Engineer: This site on a DUF493 domain-containing protein from Gammaproteobacteria poses a mixed chemical problem: a nanobody must cover greasy strand residues while satisfying a polar, arginine-rich loop beside them.

The target sequence: MGKRLGNGNGSQHEDLIEFPCKYEVKAMGLKSVRFEALVQEIVSRHIGATDLRATQSRSSRNDRYVSITCIVWVTSREQLERIYGDLRDCPEVLMTL

The starting nanobody: QVQLVESGGGLVQAGGSLRLSCAASGSIADFQSVGWYRQAPGKQRELVAVIMRGDEEFYADSVEGRSTISSDNAKNTVYLQLSSLKPEDTAVYYCNAQRSSSYSGRFGAMYWGQGTQVTVSS

Analyst: All structures and binding changes here come from prediction, not measurement. Numbering is sequential along each chain, with no antibody scheme. Each mutant is compared with the parent, the best design so far.

Engineer: Take binder arginine 53 to lysine, glutamate 57 to threonine and tyrosine 59 to asparagine. These CDR2 residues make backbone hydrogen bonds to target Tyr65, Arg61 and Arg58, respectively, and Tyr59 rests on target Arg61. True or false: this costs binding.

Analyst: True, predicted binding is lost. No reliable pose emerges, so the cause is unclear, though side chains may help position such backbone bonds.

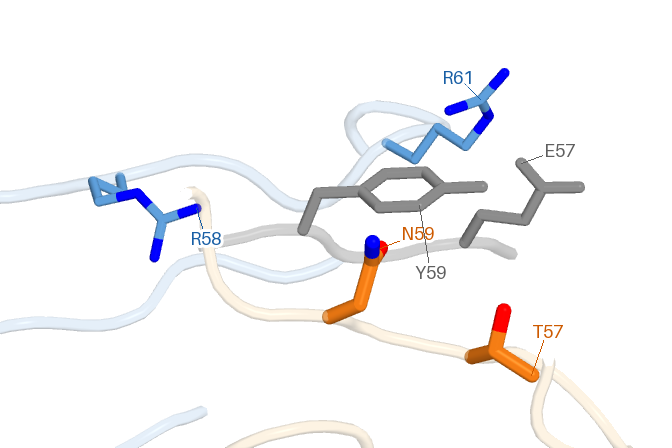
Binder tyrosine 59 to asparagine and glutamate 57 to threonine by target Arg58 and Arg61, with old side chains gray, new ones orange and target residues blue. Throughout, dashed lines are the polar contacts of just the one model drawn; the text follows the consensus of the predictions, so the two can differ.

Engineer: Next, binder phenylalanine 58 to isoleucine, tyrosine 59 to glutamine and glutamine 98 to isoleucine. Phe58 covers target Met28, Ser67 and Arg58 through Ser60; Tyr59 meets target Arg61; Gln98, in CDR3, meets target Met95. Is this beneficial?

Analyst: No, it is predicted to be highly detrimental. The pose is uncertain; removing neighboring aromatic rings may strip too much packing.

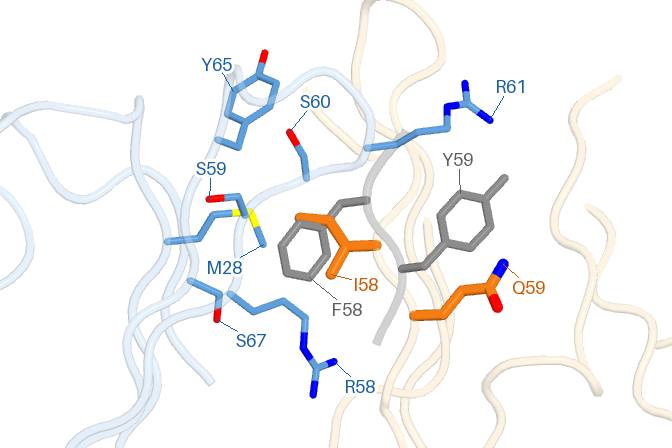
Binder phenylalanine 58 to isoleucine and tyrosine 59 to glutamine near target Met28, Arg58 and Arg61.

Engineer: Suppose the binder acquires glutamate 56 to aspartate, arginine 99 to serine and phenylalanine 107 to arginine. Glu56 hydrogen-bonds to target Ser60, Asn62 and Asp63; the others, in CDR3, have no stable partner. Which way does binding move?

Analyst: Sharply upward, most likely, and this becomes the parent. In a shifted pose, Asp56 bonds to target Ser60 and the backbone of Arg61, Asn62 and Arg64. Ser99 grazes target Leu94, and Arg107 forms a salt bridge with target Asp89. Binder Gln98 and Ser101 gain bonds to the backbone of target Thr96 and Arg88, respectively. The shorter carboxylate may fit the loop more snugly, but no substitution can be credited alone.

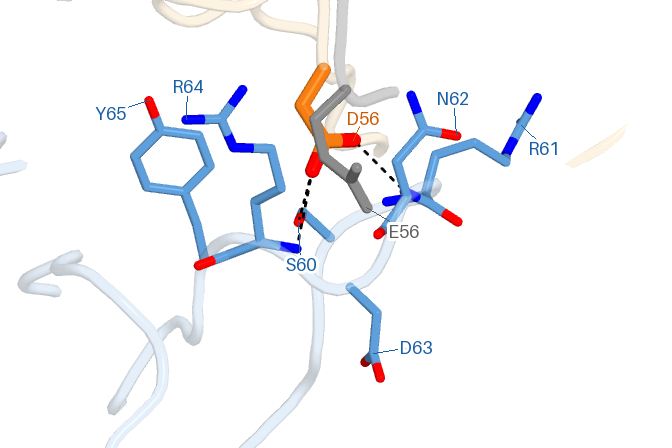
Binder glutamate 56 to aspartate beside target Ser60 through Tyr65.

Engineer: Now binder glutamate 57 to threonine and phenylalanine 58 to leucine. Glu57 has a salt bridge and backbone bond to target Arg61, while Phe58 spans target Met28 to Ser60. Does this cost anything?

Analyst: No cost; predicted binding holds, and the parent stays. Thr57 keeps the backbone bond without the salt bridge, and Leu58 leans on target Ser60. Binder Tyr37 and Val50 gain packing against target Met95, perhaps compensating.

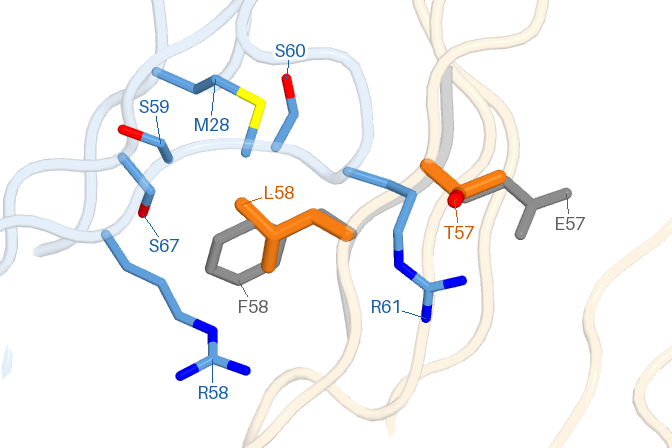
Binder phenylalanine 58 to leucine and glutamate 57 to threonine near target Met28, Ser60 and Arg61.

Engineer: Consider binder glutamine 98 to glutamate and methionine 110 to alanine. Gln98 touches target Met95 and bonds to the Thr96 backbone; Met110 brushes target Arg88 and Thr96. True or false: binding suffers.

Analyst: True, the prediction is weaker. The pose shifts, Glu98 only skims target Leu94 and Met95, and Ala110 has no lasting contact. Binder Gln32 and Ser101 lose hydrogen bonds too. A charge may sit poorly beside that greasy strand.

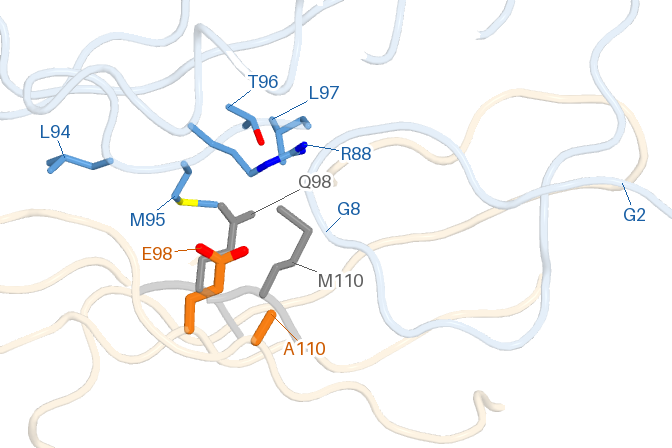
Binder glutamine 98 to glutamate and methionine 110 to alanine near target Arg88, Met95 and Thr96.

Engineer: Can binder glutamate 57 to threonine with glutamine 98 to glutamate be regarded as beneficial? The originals hold target Arg61 and the Met95–Thr96 stretch, respectively.

Analyst: No, modelled binding falls steeply. Thr57 keeps its backbone bond, but Glu98 loses the bond to target Thr96, the pose shifts, and binder Arg107 parts from target Asp89. Glutamate lacks glutamine's side-chain hydrogen-bond donor, which might unsettle CDR3.

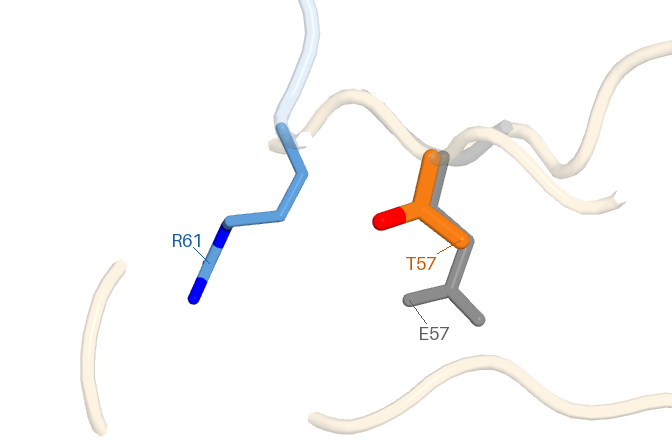
Binder glutamate 57 to threonine beside target Arg61.

Engineer: What if the binder takes glutamate 57 to threonine, phenylalanine 58 to leucine and glutamine 98 to glutamate together? The originals contact target Arg61, Met28 and Met95, among others.

Analyst: Binding most likely moves far downward. The pose shifts, Leu58 lies against target Arg58, Glu98 hardly engages, and binder Tyr59 and Glu64 release target Arg61. The first two substitutions were neutral as a pair, which implicates Glu98.

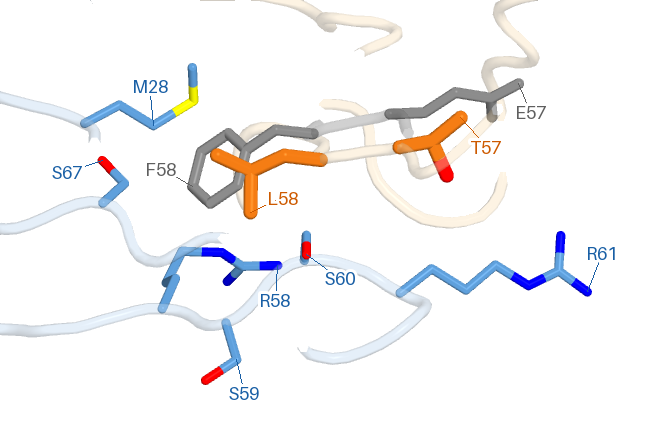
Binder phenylalanine 58 to leucine and glutamate 57 to threonine near target Arg58 and Arg61.

Engineer: Does binder glycine 54 to serine, with glutamate 57 to threonine and phenylalanine 58 to leucine, cost anything? Gly54 in CDR2 just grazes target Arg64; the others contact target Arg61 and the Met28 patch.

Analyst: Yes, much predicted binding is lost. Ser54 bonds to target Arg64 and Tyr65, and Leu58 touches target Met28, but binder Gln32 and Arg53 lose their bonds to target Tyr65. Against the neutral pair, serine is the only difference, so this turn may need glycine's flexibility or small size.

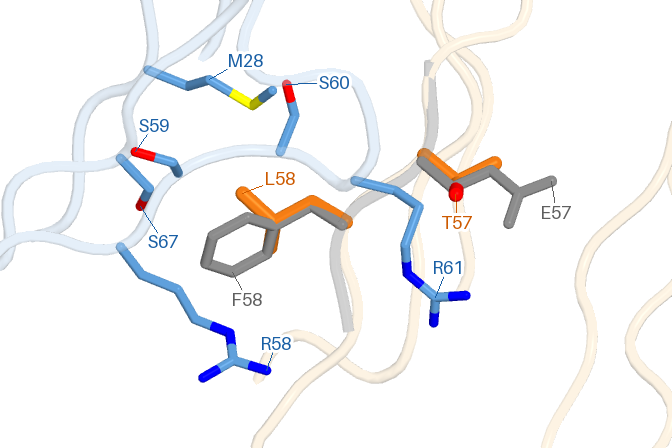
Binder phenylalanine 58 to leucine and glutamate 57 to threonine near target Met28 and Arg61.

Engineer: Take binder aspartate 56 to glutamate, tyrosine 59 to glycine and glycine 108 to arginine. Asp56 grips the target's Ser60 loop, Tyr59 rests on target Arg61, and Gly108 in CDR3 brushes target Arg88. True or false: this weakens binding.

Analyst: True, heavily so in the prediction. The pose shifts, and Arg108 reaches target Arg88, Val93 and Leu94. However, Glu56 bonds to less of the loop backbone, Gly59 offers no ring, and binder Glu57 and Glu64 lose bonds to target Arg61. The new contacts apparently cannot repay a loosened loop.

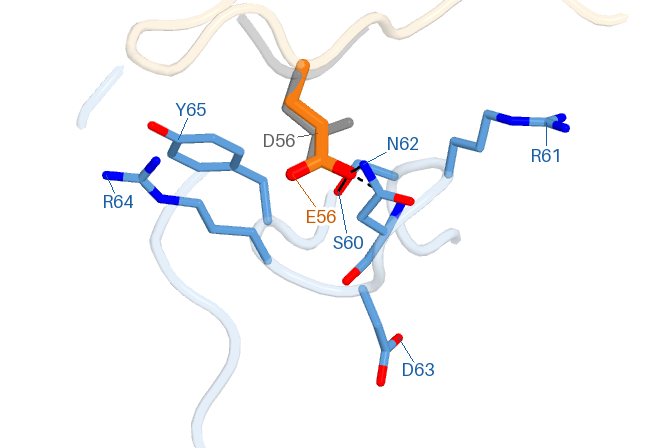
Binder aspartate 56 to glutamate beside target Ser60 through Tyr65.

Engineer: Is binder aspartate 56 to proline with phenylalanine 58 to tyrosine beneficial? The originals engage the target's Ser60 loop and Met28 patch.

Analyst: No, it is expected to be very detrimental, and no dependable pose results. Proline cannot supply the carboxylate's hydrogen bonds, though tyrosine's hydroxyl could also contribute.

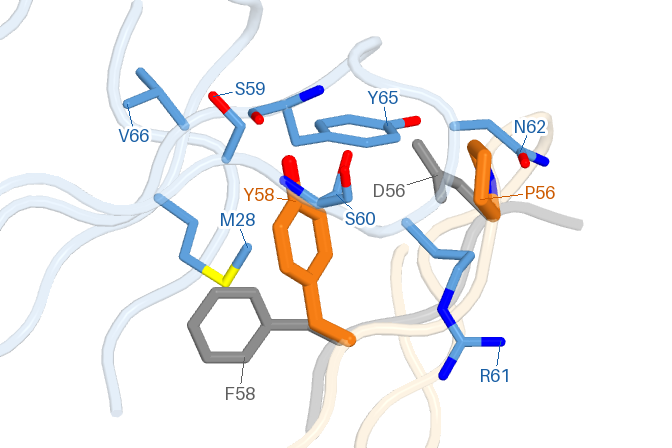
Binder phenylalanine 58 to tyrosine and aspartate 56 to proline, laid onto the parent's pose near target Met28, Ser60 and Asn62.

Engineer: Imagine binder glycine 54 to aspartate, aspartate 56 to tryptophan and glycine 108 to glutamate. The glycines skim target Arg64 and Arg88, and Asp56 bonds into the loop. Where does binding go?

Analyst: Far downward, most likely, with no trustworthy placement. Acids near arginines look attractive, but every substitution adds bulk, and tryptophan probably crowds the loop.

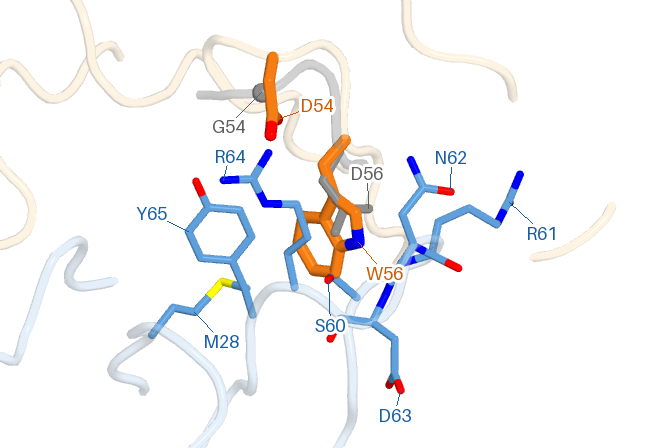
Binder aspartate 56 to tryptophan and glycine 54 to aspartate, laid onto the parent's pose near target Asn62, Arg64 and Tyr65.

Engineer: Does binder phenylalanine 58 to leucine with methionine 110 to alanine cost anything? Phe58 covers target Met28 and nearby serines; Met110 lightly touches target Arg88 and Thr96.

Analyst: No, it gains predicted binding and becomes the parent. Leu58 sits against target Ser60 and Ser67, Ala110 makes no persistent contact, and framework Leu47 replaces binder Met52 on target Met28. Binder Gln32 and Gln98 lose hydrogen bonds, so contacts alone don't explain the gain. Smaller side chains may permit the shifted pose, but neither is tested alone.

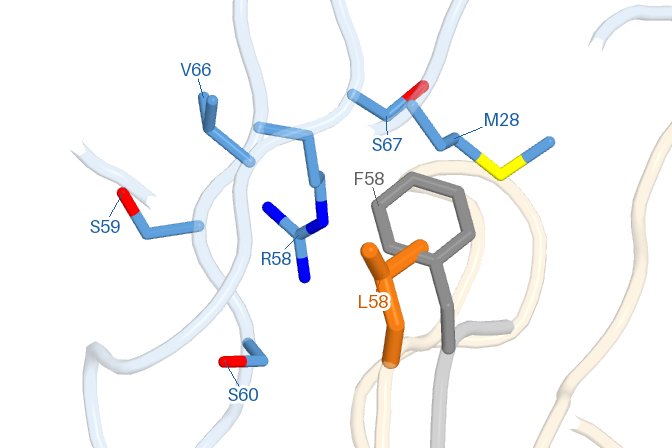
Binder phenylalanine 58 to leucine near target Met28, Ser60 and Ser67.

Engineer: Now binder arginine 53 to serine, aspartate 56 to phenylalanine and tyrosine 103 to tryptophan. Arg53's backbone bonds to target Tyr65, Asp56 holds the loop, and Tyr103 in CDR3 grazes target Pro91. True or false: binding drops.

Analyst: True, the computed loss is large, and the pose is unresolved. A nonpolar ring at position 56 would probably leave the target loop's polar groups unsatisfied.

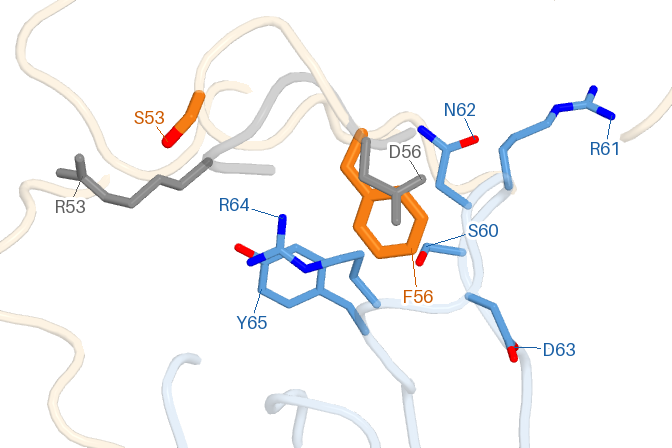
Binder aspartate 56 to phenylalanine and arginine 53 to serine, laid onto the parent's pose near target Ser60 through Tyr65.

Engineer: Can binder aspartate 56 to glutamine with arginine 107 to isoleucine count as beneficial? Asp56 bonds to the loop, while Arg107 now lies against the like-charged target Arg88.

Analyst: No, predicted binding is far weaker. The nanobody docks differently, with Gln56 at target Tyr65 and Leu94, and Ile107 against target Tyr23, Arg77, Leu80 and Tyr84. Any relief from repulsion seems outweighed by losing the loop anchor.

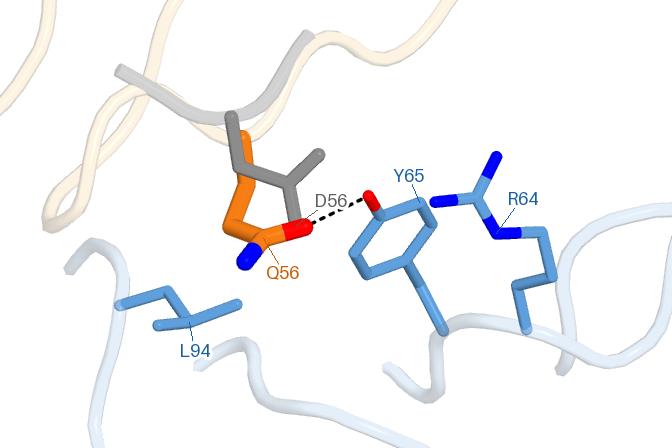
Binder aspartate 56 to glutamine near target Arg64, Tyr65 and Leu94, with the old binder laid onto the new pose.

Engineer: Suppose binder arginine 53 to valine and serine 101 to histidine. Arg53 has its backbone bond to target Tyr65, and Ser101 brushes target Leu94. Which direction?

Analyst: Steeply downward, most likely. Val53 retains the bond and His101 finds no regular partner. Binder Ser33 and Met52 both leave target Met95, and uncovering that hydrophobic side chain may explain the loss.

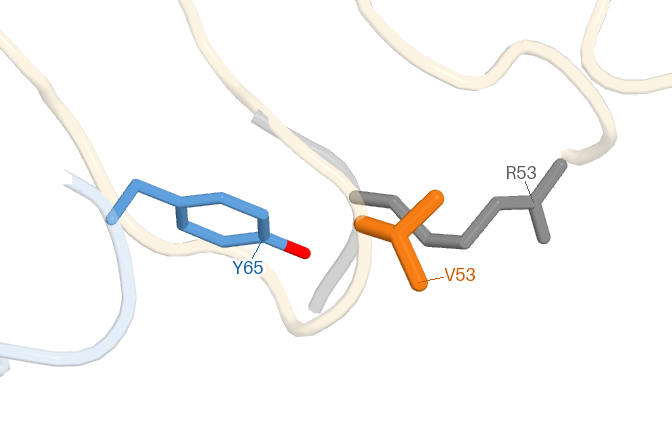
Binder arginine 53 to valine beside target Tyr65.

Engineer: Does binder aspartate 55 to glutamate with leucine 58 to valine cost anything? Asp55 in CDR2 grazes target Asn62; Leu58 meets target Ser60 and Ser67.

Analyst: Yes, a great deal in the model. The pose shifts, Glu55 goes unpartnered, and Val58 takes over target Met28 from binder Leu47. Binder Met52 leaves target Met95, and Arg53 loses its backbone bond. Short, branched valine may seat CDR2 differently.

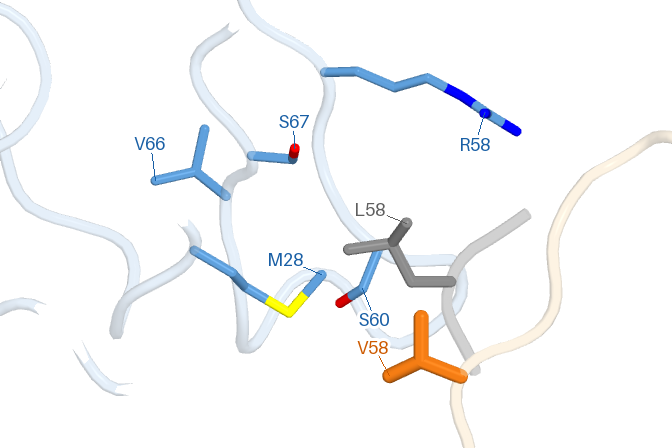
Binder leucine 58 to valine near target Met28, Ser60 and Ser67.

Engineer: Take binder serine 33 to aspartate, aspartate 56 to asparagine and leucine 58 to glycine. Ser33 in CDR1 touches target Met95, Asp56 holds the loop, and Leu58 meets target Ser60 and Ser67. True or false: this sacrifices binding.

Analyst: True, predicted binding collapses, with no credible pose. Charge beside methionine, a neutralized anchor and lost packing are all plausible causes.

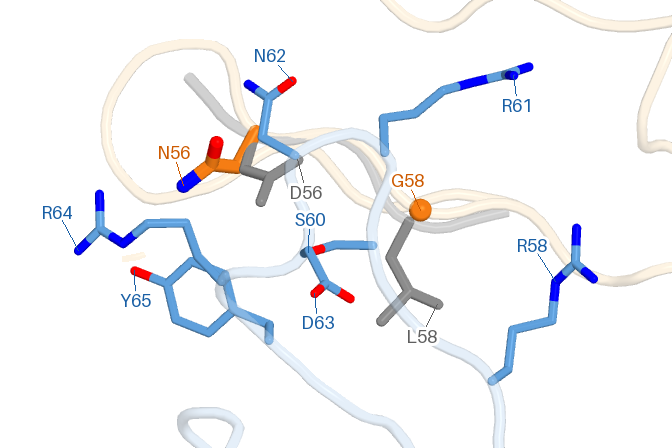
Binder aspartate 56 to asparagine and leucine 58 to glycine, laid onto the parent's pose near target Ser60, Asn62 and Ser67.

Engineer: Is binder arginine 53 to glutamine, with tyrosine 103 to phenylalanine and glycine 105 to tyrosine, beneficial? Arg53 bonds to target Tyr65, Tyr103 skims target Pro91, and Gly105 in CDR3 has no fixed partner.

Analyst: No, it is predicted to be strongly detrimental. Gln53 and Phe103 keep those contacts, Tyr105 meets target Asp89, and binder Arg107 loses its like-charge approach to target Arg88. These contacts don't account for the drop.

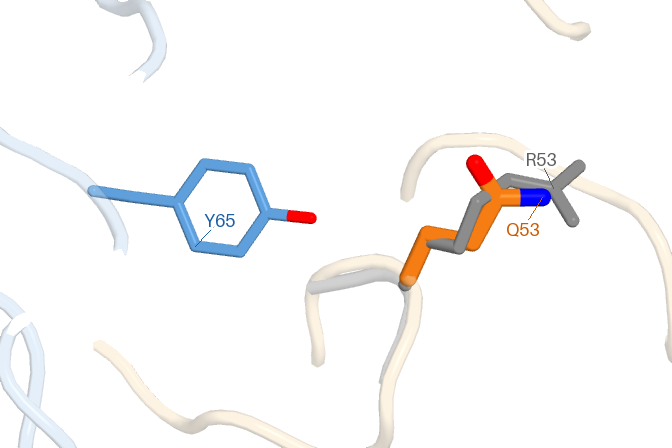
Binder arginine 53 to glutamine beside target Tyr65.

Engineer: Which design comes out best overall?

Analyst: The one carrying glutamate 56 to aspartate, phenylalanine 58 to leucine, arginine 99 to serine, phenylalanine 107 to arginine and methionine 110 to alanine. Its modelled interface is confident, and its predicted binding is far better than at the start.

The final sequence: QVQLVESGGGLVQAGGSLRLSCAASGSIADFQSVGWYRQAPGKQRELVAVIMRGDDELYADSVEGRSTISSDNAKNTVYLQLSSLKPEDTAVYYCNAQSSSSYSGRRGAAYWGQGTQVTVSS

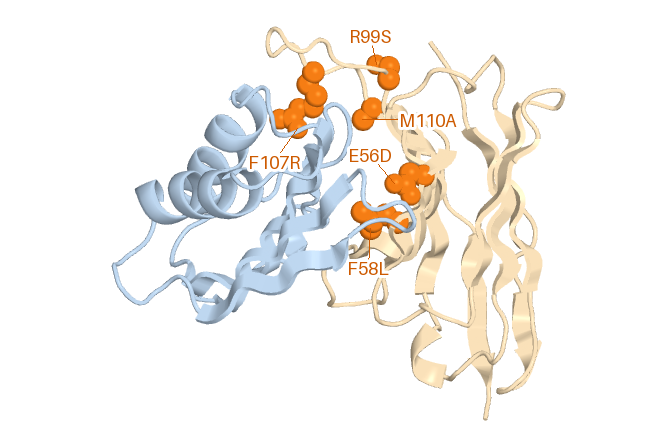
The whole final complex, target pale blue and binder pale orange, with side chains that differ from the start as orange spheres.

Engineer: So what does this target want from a binder?

Analyst: The predictions favor a short carboxylate at binder position 56, bonding into the target's Ser60–Arg64 loop. Around it they favor Gly54, a leucine-sized or phenyl side chain at 58, and Tyr59 against target Arg61, with framework Asp61 and Glu64 pairing with target Arg58. The target's greasy strands suit uncharged cover: binder Ser33, Met52 and Gln98 on Met95, binder Leu47 on Met28, and binder Tyr37 on Leu97.

They disfavor glutamate at binder position 98 and serine at 54. Every mutant replacing Asp56, Arg53 or Tyr59 also fares worse, though always with other substitutions present. Avoid buying new peripheral contacts at the expense of the loop anchor or the cover over target Met95.